Designing a nanobody against the regulatory protein RecX

The target was the regulatory protein RecX from Chloroflexota, possibly a single domain of the full protein. Its binding site was mostly helical, with neighboring loops contributing, and presented a mixture of aromatic, aliphatic and polar side chains. The binder was a nanobody of 119 residues.

Target sequence: MRKLTDDATPQHCLNVAYHYLTYRARSEVELRQYLHKRGFGDEVVGEIITRLKEQGLIDDVAFAQFWRDSRLSSKPRSKRLISQELKEKKVAEDTIKQVTNDIDDEESAYKLACCRVHMLAHLDYPDFQRRLSNYLAYRGFSYDVIRQTVSRLWKEKQSRT

Starting nanobody: QVKLQESGGGLVQPGGSLRLSCASSVPFSSFNSVGWYRQAPGKQRELVAGIIGRGRIIYADSVKGRFTISRDDAKNTVFLQMNSLTTEDTAVYYCNAKRWSGFRSSEYWGQGTQVTVSS

Backbone model:
């Protein structure tokens, strides 16, 4: 039988939360879910979340910036998909707009497509268009952005031959 | 290869002080978080102090006001000043650093240094 004081104390809960925060910024929702998953009850979790807010260690703007930067690195997602993910994390709409308004979907789609294009170099245009379009659509890009990106890369491919 | 090296542990009487040092083979500025953990016999490893995010400092409640974490980038060293030590502070102390890119992270530990508080 587990000791109640070792598993349920605010001090233990705080230490678990601090450890979780050493990896990256977290949203309030993400912290609540994690602490509940670790077995802490609603009263203790509420107390610790309040303390973390008072310490400035819960910062949804910082979390949203981290999430945005992570989703834009190497294989970028669209502004729409990043915004949807942040909304699912319960970040306020004004904060989402603040951190996502400067995302350039045209540049992001081009960068993402460049990661794939060498694997599609042998295809004729219909197959090239279909596969690249599906790849970009899965990452949340709009039809207009996809069309422009596919057309741009097809022209670049033909210019190299 | 990232390597962390602790020093400064030892035997001290209750009420005494020790200063732990952690050196790194790479600049500490390359890590997203650095800190100290400890593990007492029969207990789980626990966070003692950390410098996380944009330089925010955290302390376990059990050490707040007695321990001070600091980083000296010129010496490339992280310190833990431990004052007013009690027998409850007896543990192996570990330096830890984390680096991440996107959602992937690497975590590094030193070998640990023994701190024993005994009368």
């Amino acid at each position: 039988m587990r000791k109640l004081t070792d598993d349920a104390t605010p001090q233990h809960c705080l230490n678990v939360a601090y450890h979780y925060l050493t990896y990256r910024a977290r949203s309030e929702v993400e912290l609540r879910q994690y602490l509940h998953k670790r077995g802490f009850g609603d009263e203790v979790v509420g107390e610790i979340i309040t303390r973390l807010k008072e310490q400035g260690l819960i910062d949804d703007v910082a979390f949203a910036q981290f999430w945005r930067d992570s989703r834009l690195s190497s294989k970028p997602r669209s502004k729409r998909l990043i915004s949807q993910e942040l909304k699912e994390k319960k970040v306020a709409e004004d904060t989402i707009k603040q951190v996502t308004n400067d995302i350039d979907d045209e540049e992001s789609a081009y960068k993402l497509a460049c990661c794939r294009v060498h694997m599609l170099a042998h295809l004729d245009y219909p197959d090239f268009q279909r596969r690249l379009s599906n790849y970009l659509a899965y990452r949340g890009f709009s039809y207009d952005v996809i069309r422009q990106t596919v057309s741009r890369l097809w022209k670049e491919k033909q210019s190299r031959t | 290869q990232v390597k962390l090296q602790e020093s400064g542990g030892g035997l001290v009487q209750p009420g005494g002080s020790l200063r732990l040092s952690c050196a790194s083979s790479v600049p500490f500025s390359s890590f997203n978080s650095v800190g100290w953990y400890r593990q007492a016999p029969g207990k789980q490893r626990e966070l003692v102090a950390g410098i996380i995010g944009r330089g925010r400092i955290i302390y376990a409640d059990s050490v707040k006001g007695r321990f001070t974490i600091s980083r000296d980038d010129a010496k490339n060293t992280v310190f833990l000043q431990m004052n007013s030590l009690t027998t409850e502070d007896t543990a192996v102390y570990y330096c830890n650093a984390k680096r991440w890119s996107g959602f992937r992270s690497s975590e590094y530990w030193g070998q640990g240094t023994q701190v024993t508080v005994s009368s």

Residues are numbered sequentially along each chain, rather than by an antibody convention. All structures and outcomes described here were computed, and none was measured.

In the starting model, all three of the nanobody's complementarity-determining regions (CDRs) met the target. CDR1 touched target Thr22, CDR2 lay against Tyr18, Thr22, Gly56 and Leu57, and CDR3 reached from Thr22 and Tyr23 to the helix bearing Phe66, Trp67, Ser70 and Arg71. The framework also took part: its Tyr37 hydrogen-bonded to target His19, the backbone of its Leu47 bonded to target Asn15, and its Asp61 formed a salt bridge with target Arg51. Each mutant was made from, and compared with, the best design so far, called the incumbent. All substitutions were in the nanobody.

1. The Ile58Arg substitution replaced a CDR2 side chain that rested against target Tyr18 and Leu57. Modeling suggested that the binder lost much of its affinity, and the starting design remained the incumbent. The mutant could not be placed reliably on the target, so its contacts were unknown. Arginine is long and charged, and probably suited this hydrophobic patch poorly, since burying a charge without a partner is costly.

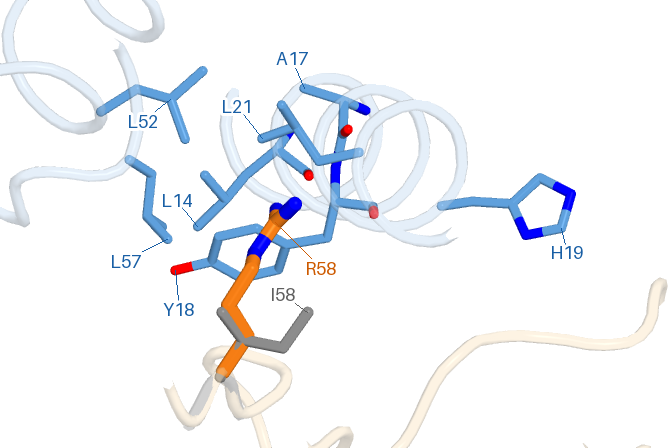
Ile58Arg, overlaid on the earlier design's pose near target Tyr18 and Leu57, with the old side chain in gray, the new one in orange and target residues in blue. Here and below, any dashes link polar atoms that lie close in one sampled model; the text counts only contacts that most of the models share.

2. This mutant combined Ile52Met in CDR2 with Gly102Arg in CDR3. Ile52 had packed against target Thr22, while Gly102 only grazed target Phe66 and Ser70. The binder was now predicted to bind far less readily, and both substitutions were discarded. No dependable model of the complex emerged. Methionine is more flexible than isoleucine, and arginine added bulk and positive charge near a helix that already carried target Arg71, but the two effects could not be separated.

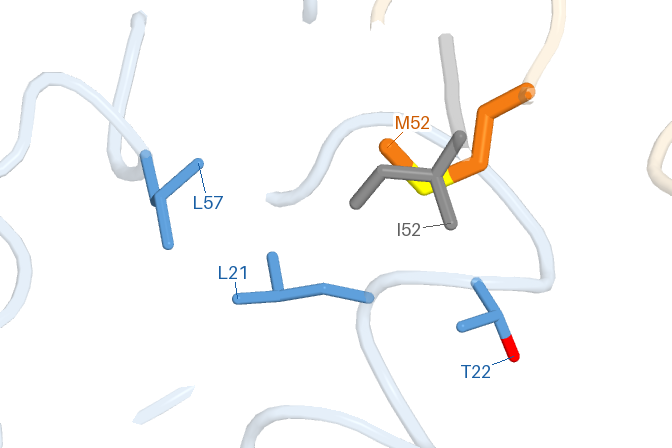
Ile52Met with target Leu21, Thr22 and Leu57.

3. Tyr59Phe in CDR2 was paired with Ser105Thr in CDR3. The original residues made only glancing contact, Tyr59 with target Tyr18 and Ser105 with target Tyr23. The predicted effect was to improve binding, and the mutant became the incumbent. Phe59 remained marginal, whereas Thr105 packed against target Tyr23 and hydrogen-bonded to its backbone. The binder's Ile52 also gained contact with target Leu57, and its Trp100 bonded to the backbone of target Thr22. Threonine keeps serine's hydroxyl and adds a methyl group, which offered a plausible explanation, although this mutant alone could not assign the credit.

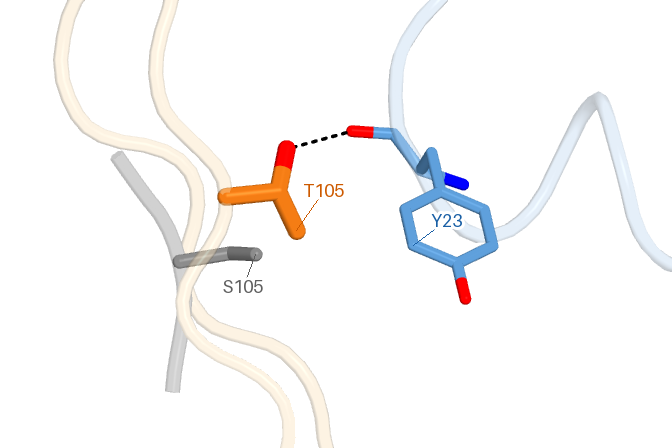
Ser105Thr beside target Tyr23.

4. Arg56Leu altered a CDR2 residue that, in the incumbent, hydrogen-bonded to the backbone of target Gln55 and lay against Leu57. Modeling indicated a large loss of affinity, and the substitution was rejected. The mutant's position on the target was uncertain. Leucine could offer a hydrophobic surface, but lacked the reach and hydrogen-bond donors of arginine, which may have helped to locate CDR2 against this target loop.

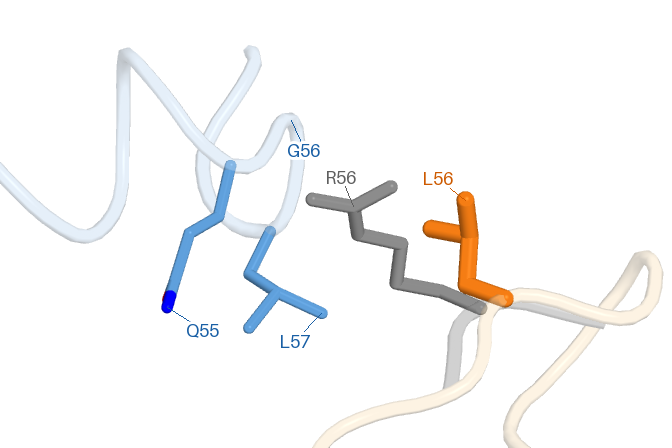
Arg56Leu with target Gln55, Gly56 and Leu57.

5. Ile52Val and Arg56Glu were introduced together in CDR2. Ile52 had contacted target Leu21, Thr22 and Leu57, and Arg56 had engaged the Gln55 backbone and Leu57. The binder was expected to bind much less readily, so the incumbent stood. No convincing bound arrangement was found. Valine shortened a packing side chain, while glutamate reversed a charge and could not donate a hydrogen bond to a backbone carbonyl. Either change might have been responsible.

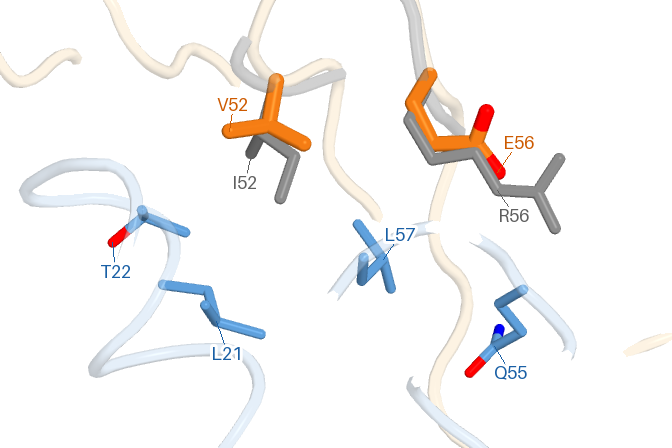
Ile52Val and Arg56Glu, overlaid on the earlier design's pose with target Leu21, Thr22, Gln55 and Leu57.

6. Ile52Val was next combined with Lys98Val in CDR3. Ile52 had lain against target Leu21, Thr22 and Leu57, while Lys98 hydrogen-bonded to target Thr22 and packed against both Thr22 and Tyr23. The computed effect was a sharp reduction in binding, and neither substitution was kept. Again the complex could not be modeled with confidence. Both substitutions trimmed side chains around target Thr22, probably leaving it poorly covered, but valine at 52 was never tested alone.

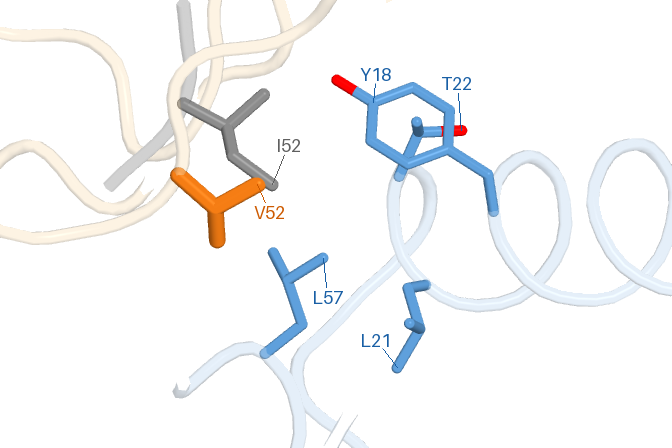
Ile52Val with target Tyr18, Leu21, Thr22 and Leu57.

7. Ile52Leu moved the branch point of the side chain touching target Leu21, Thr22 and Leu57 without changing its size. Modeling suggested that the binder retained its affinity, and the incumbent kept its place. Leu52 packed only against Thr22, and the binder's Trp100 stopped packing against that same target residue. An aliphatic group of equal volume that still covered Thr22 appeared to be sufficient.

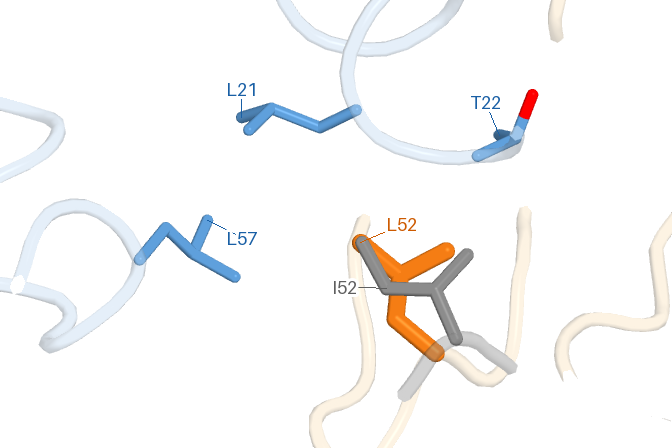
Ile52Leu with target Leu21, Thr22 and Leu57.

8. Phe59Arg placed a charge at a CDR2 position that only brushed target Tyr18. The binder was predicted to bind about as before, and Phe59 was retained. Arg59 likewise made little contact. The contrast with arginine at neighboring position 58 was instructive: adjacent side chains on a strand point in opposite directions, and this one presumably had room to keep its charge in water.

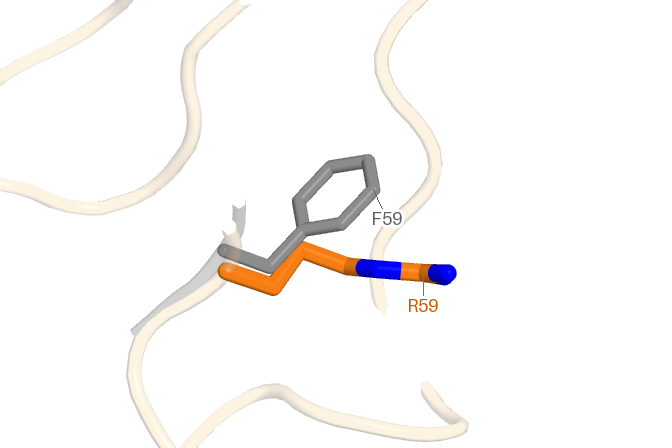
Phe59Arg, with no target residue close enough to be drawn.

9. Trp100Tyr and Phe103Asp changed two aromatic residues of CDR3. Trp100 had hydrogen-bonded to the backbone of target Thr22 and Tyr23 and packed against those residues and Arg24; Phe103 had rested on target Trp67 and Arg71. The net predicted effect on binding was essentially nothing, and the pair was not adopted. Tyr100 packed against target Arg24 and Phe66, while Asp103 formed salt bridges with target Arg71 and Arg77. The binder's Leu47 lost its bond to target Asn15, and its Glu107 no longer packed on target Tyr23. Charge pairing may have compensated for the lost contacts.

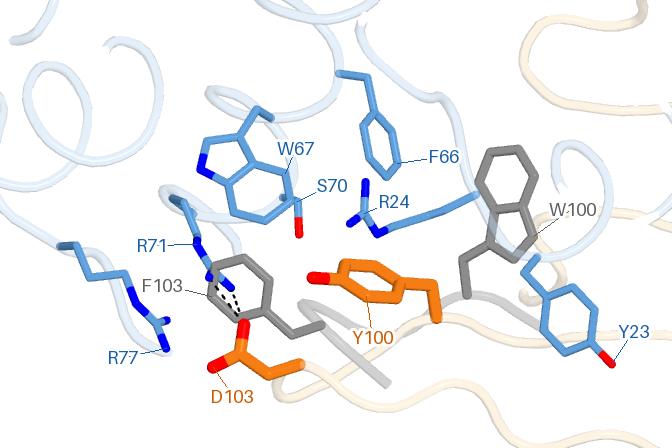
Trp100Tyr and Phe103Asp among target Tyr23, Arg24, Phe66, Trp67, Arg71 and Arg77.

10. Gly102Asp added a side chain at a CDR3 position that had no consistent contact with the target. Modeling suggested that the binder gained affinity, and this mutant became the incumbent. Asp102 hydrogen-bonded to target Ser74, in a loop. The binder's Trp100 gave up its packing on target Thr22 and its backbone bonds to Thr22 and Tyr23, bonding instead to target Ser70, while Asn32 of CDR1 took over bonding to that stretch of backbone. The gain probably reflected both the new polar contact and this rearrangement, and an acidic group may also have suited the basic surroundings.

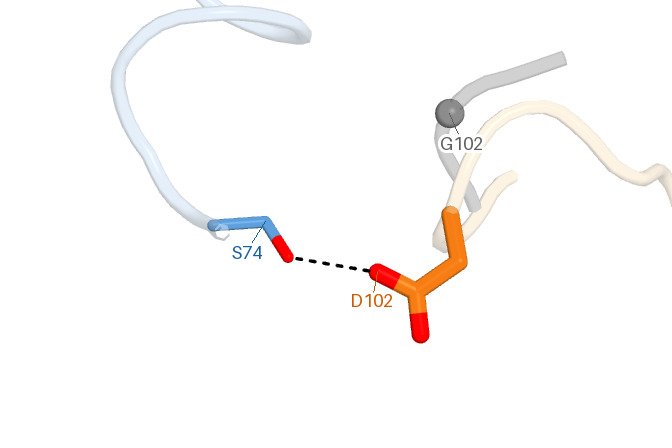
Gly102Asp beside target Ser74.

11. Lys98Asn shortened and neutralized the CDR3 residue that hydrogen-bonded to target Thr22 and packed against Thr22 and Tyr23. The binder was now expected to bind less readily, and Lys98 was kept. Asn98 preserved the packing but not the hydrogen bond, and the framework bond from Leu47 to target Asn15 also disappeared. Polarity alone seemed insufficient, perhaps because the shorter side chain could not bring its donor into position.

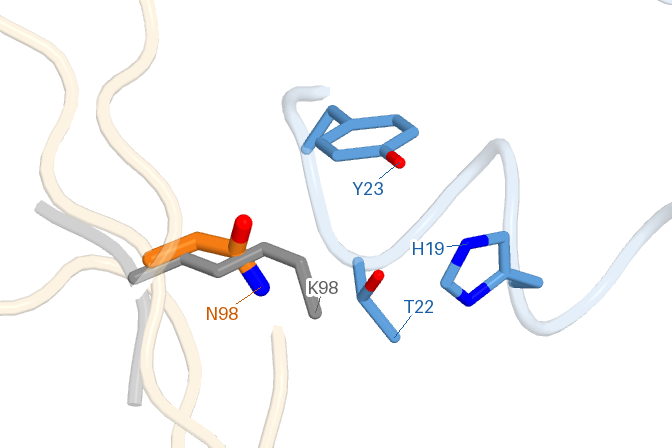
Lys98Asn with target His19, Thr22 and Tyr23.

12. Trp100Gln was combined with Asp102Gln in CDR3. Trp100 had packed against target Arg24, Phe66 and Ser70 and hydrogen-bonded to Ser70, while Asp102 bonded to target Ser74. Predicted binding fell steeply, and the incumbent was unchanged. Gln102 still bonded to Ser74, but Gln100 touched only Phe66, and the binder's Thr105 lost its bond to the backbone of target Tyr23. The missing aromatic ring was the likelier cause, although removal of the negative charge could also have contributed.

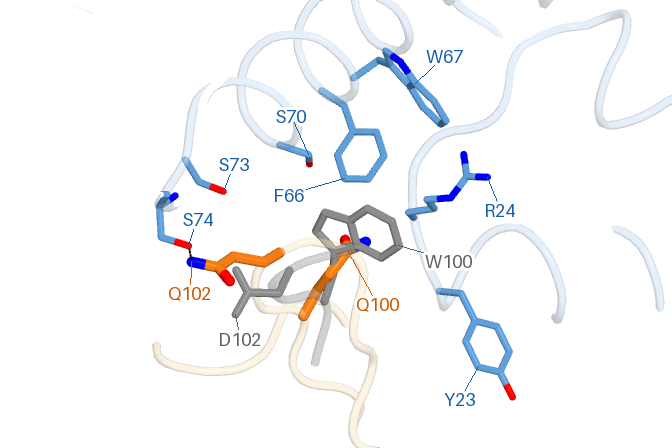
Trp100Gln and Asp102Gln near target Arg24, Phe66, Ser70 and Ser74.

13. Lys98Ser put a small hydroxyl-bearing residue in place of the lysine that bonded to target Thr22 and lay against Thr22 and Tyr23. Modeling pointed to a large loss of affinity, and the mutant was set aside. Ser98 contacted only Tyr23. The binder's Asn32 lost its bonds to the target backbone, and its Tyr37 lost the bond to target His19, which Glu107 engaged instead. Serine did more predicted harm than asparagine, suggesting that bulk at 98 supported the surrounding hydrogen bonds.

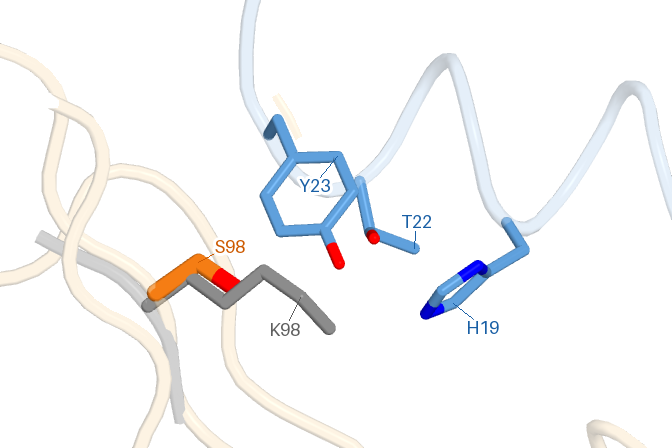
Lys98Ser with target His19, Thr22 and Tyr23.

14. Phe59Tyr restored the original residue at the CDR2 position skimming target Tyr18. The binder was predicted to bind much as before, so Phe59 stayed. Tyr59 was equally peripheral, although the binder's Ile52 picked up contact with target Leu21. This reversion suggested that the gain in mutant 3 had come mainly from Ser105Thr.

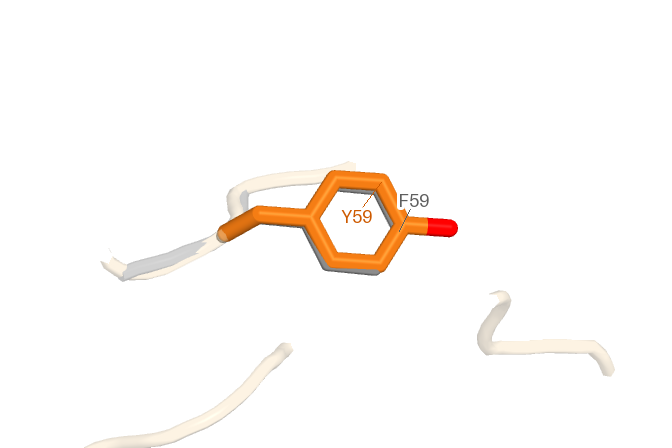
Phe59Tyr, with no target residue near enough to be shown.

15. Arg56Leu in CDR2 was paired with Trp100Tyr in CDR3. In this incumbent, Arg56 lay against target Gly56 and Leu57, while Trp100 contacted target Arg24 and Phe66 and bonded to Ser70. The computed effect was to reduce binding, and neither substitution was carried forward. Leu56 touched only Leu57, and Tyr100 kept Arg24 and Phe66 but lost Ser70. Elsewhere, the binder's Phe103 left target Ser70 and its Leu47 lost the bond to target Asn15, while its Ile52 gained target Leu21. Either substitution could have contributed. The penalty was milder than that of Arg56Leu alone in the earlier incumbent, a difference the contacts did not explain.

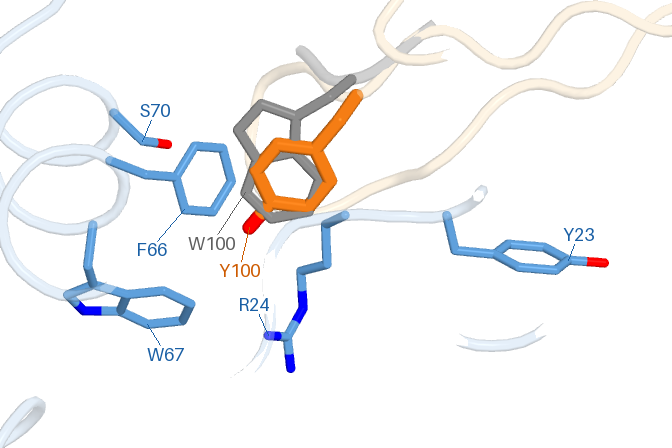
Trp100Tyr with target Tyr23, Arg24, Phe66, Trp67 and Ser70.

16. Lys98Phe and Glu107Met replaced two charged CDR3 residues with hydrophobic ones. Lys98 had bonded to target Thr22 and packed against Thr22 and Tyr23, and Glu107 had hydrogen-bonded to Tyr23. Modeling suggested that the binder lost a great deal of affinity, and the incumbent prevailed. No trustworthy bound structure was obtained. Neither new side chain could reproduce those hydrogen bonds, and the rigid ring may have fitted poorly, though the individual effects remained unresolved.

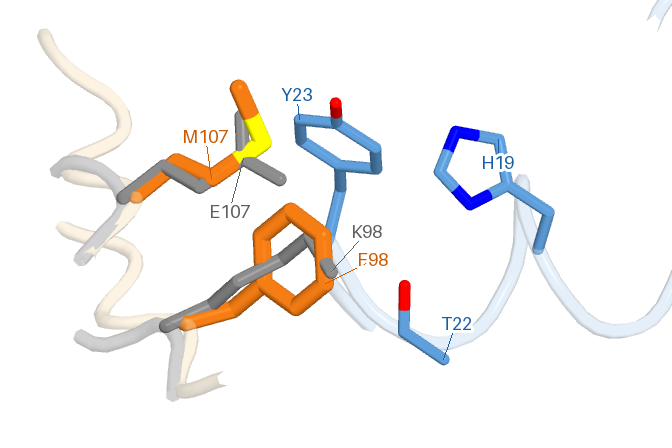
Lys98Phe and Glu107Met, overlaid on the earlier design's pose with target His19, Thr22 and Tyr23.

The best design overall was mutant 10, which differed from the start by Tyr59Phe, Gly102Asp and Ser105Thr. It was predicted to bind far better than the starting nanobody, and its interface was modeled with confidence.

Final nanobody: QVKLQESGGGLVQPGGSLRLSCASSVPFSSFNSVGWYRQAPGKQRELVAGIIGRGRIIFADSVKGRFTISRDDAKNTVFLQMNSLTTEDTAVYYCNAKRWSDFRTSEYWGQGTQVTVSS

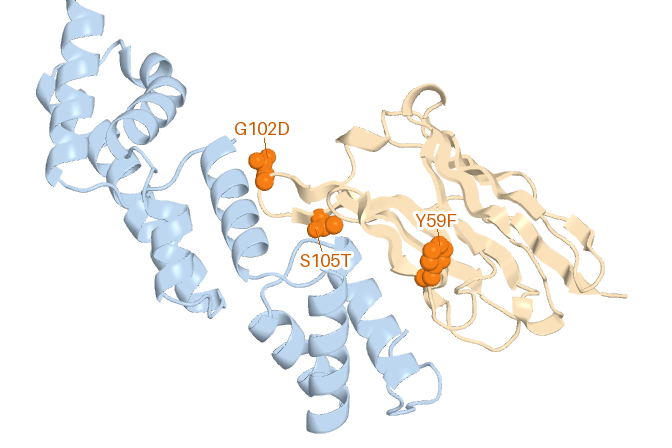
The final complex, with the target in pale blue, the nanobody in pale orange and side chains that differ from the start as orange spheres.

The predictions favored a binder that surrounded target Thr22 and Tyr23 with both packing and hydrogen bonds. Lys98 was central, supplying length and a donor, and was accompanied by Asn32, Ser33, Thr105 and Glu107. Toward target Arg24, Phe66 and Ser70, they favored an aromatic residue at 100, with tryptophan the best supported. A small acidic residue at 102 suited target Ser74, while position 103 could use phenylalanine against target Trp67 and Arg71 or, at least alongside Tyr100, aspartate paired with the target's arginines.

In CDR2, the models favored isoleucine or leucine at 52, arginine at 56 and hydrophobic isoleucine at 58, whereas position 59 tolerated every residue tried. The framework contacts of Tyr37, Leu47 and Asp61 persisted in the best design but were never tested directly. The predictions argued most clearly against arginine at 58, leucine at 56 and shorter side chains at 98. On the weaker evidence of paired substitutions, they also disfavored valine or methionine at 52, glutamate at 56, glutamine at 100, arginine at 102 and hydrophobic replacements at 98 and 107.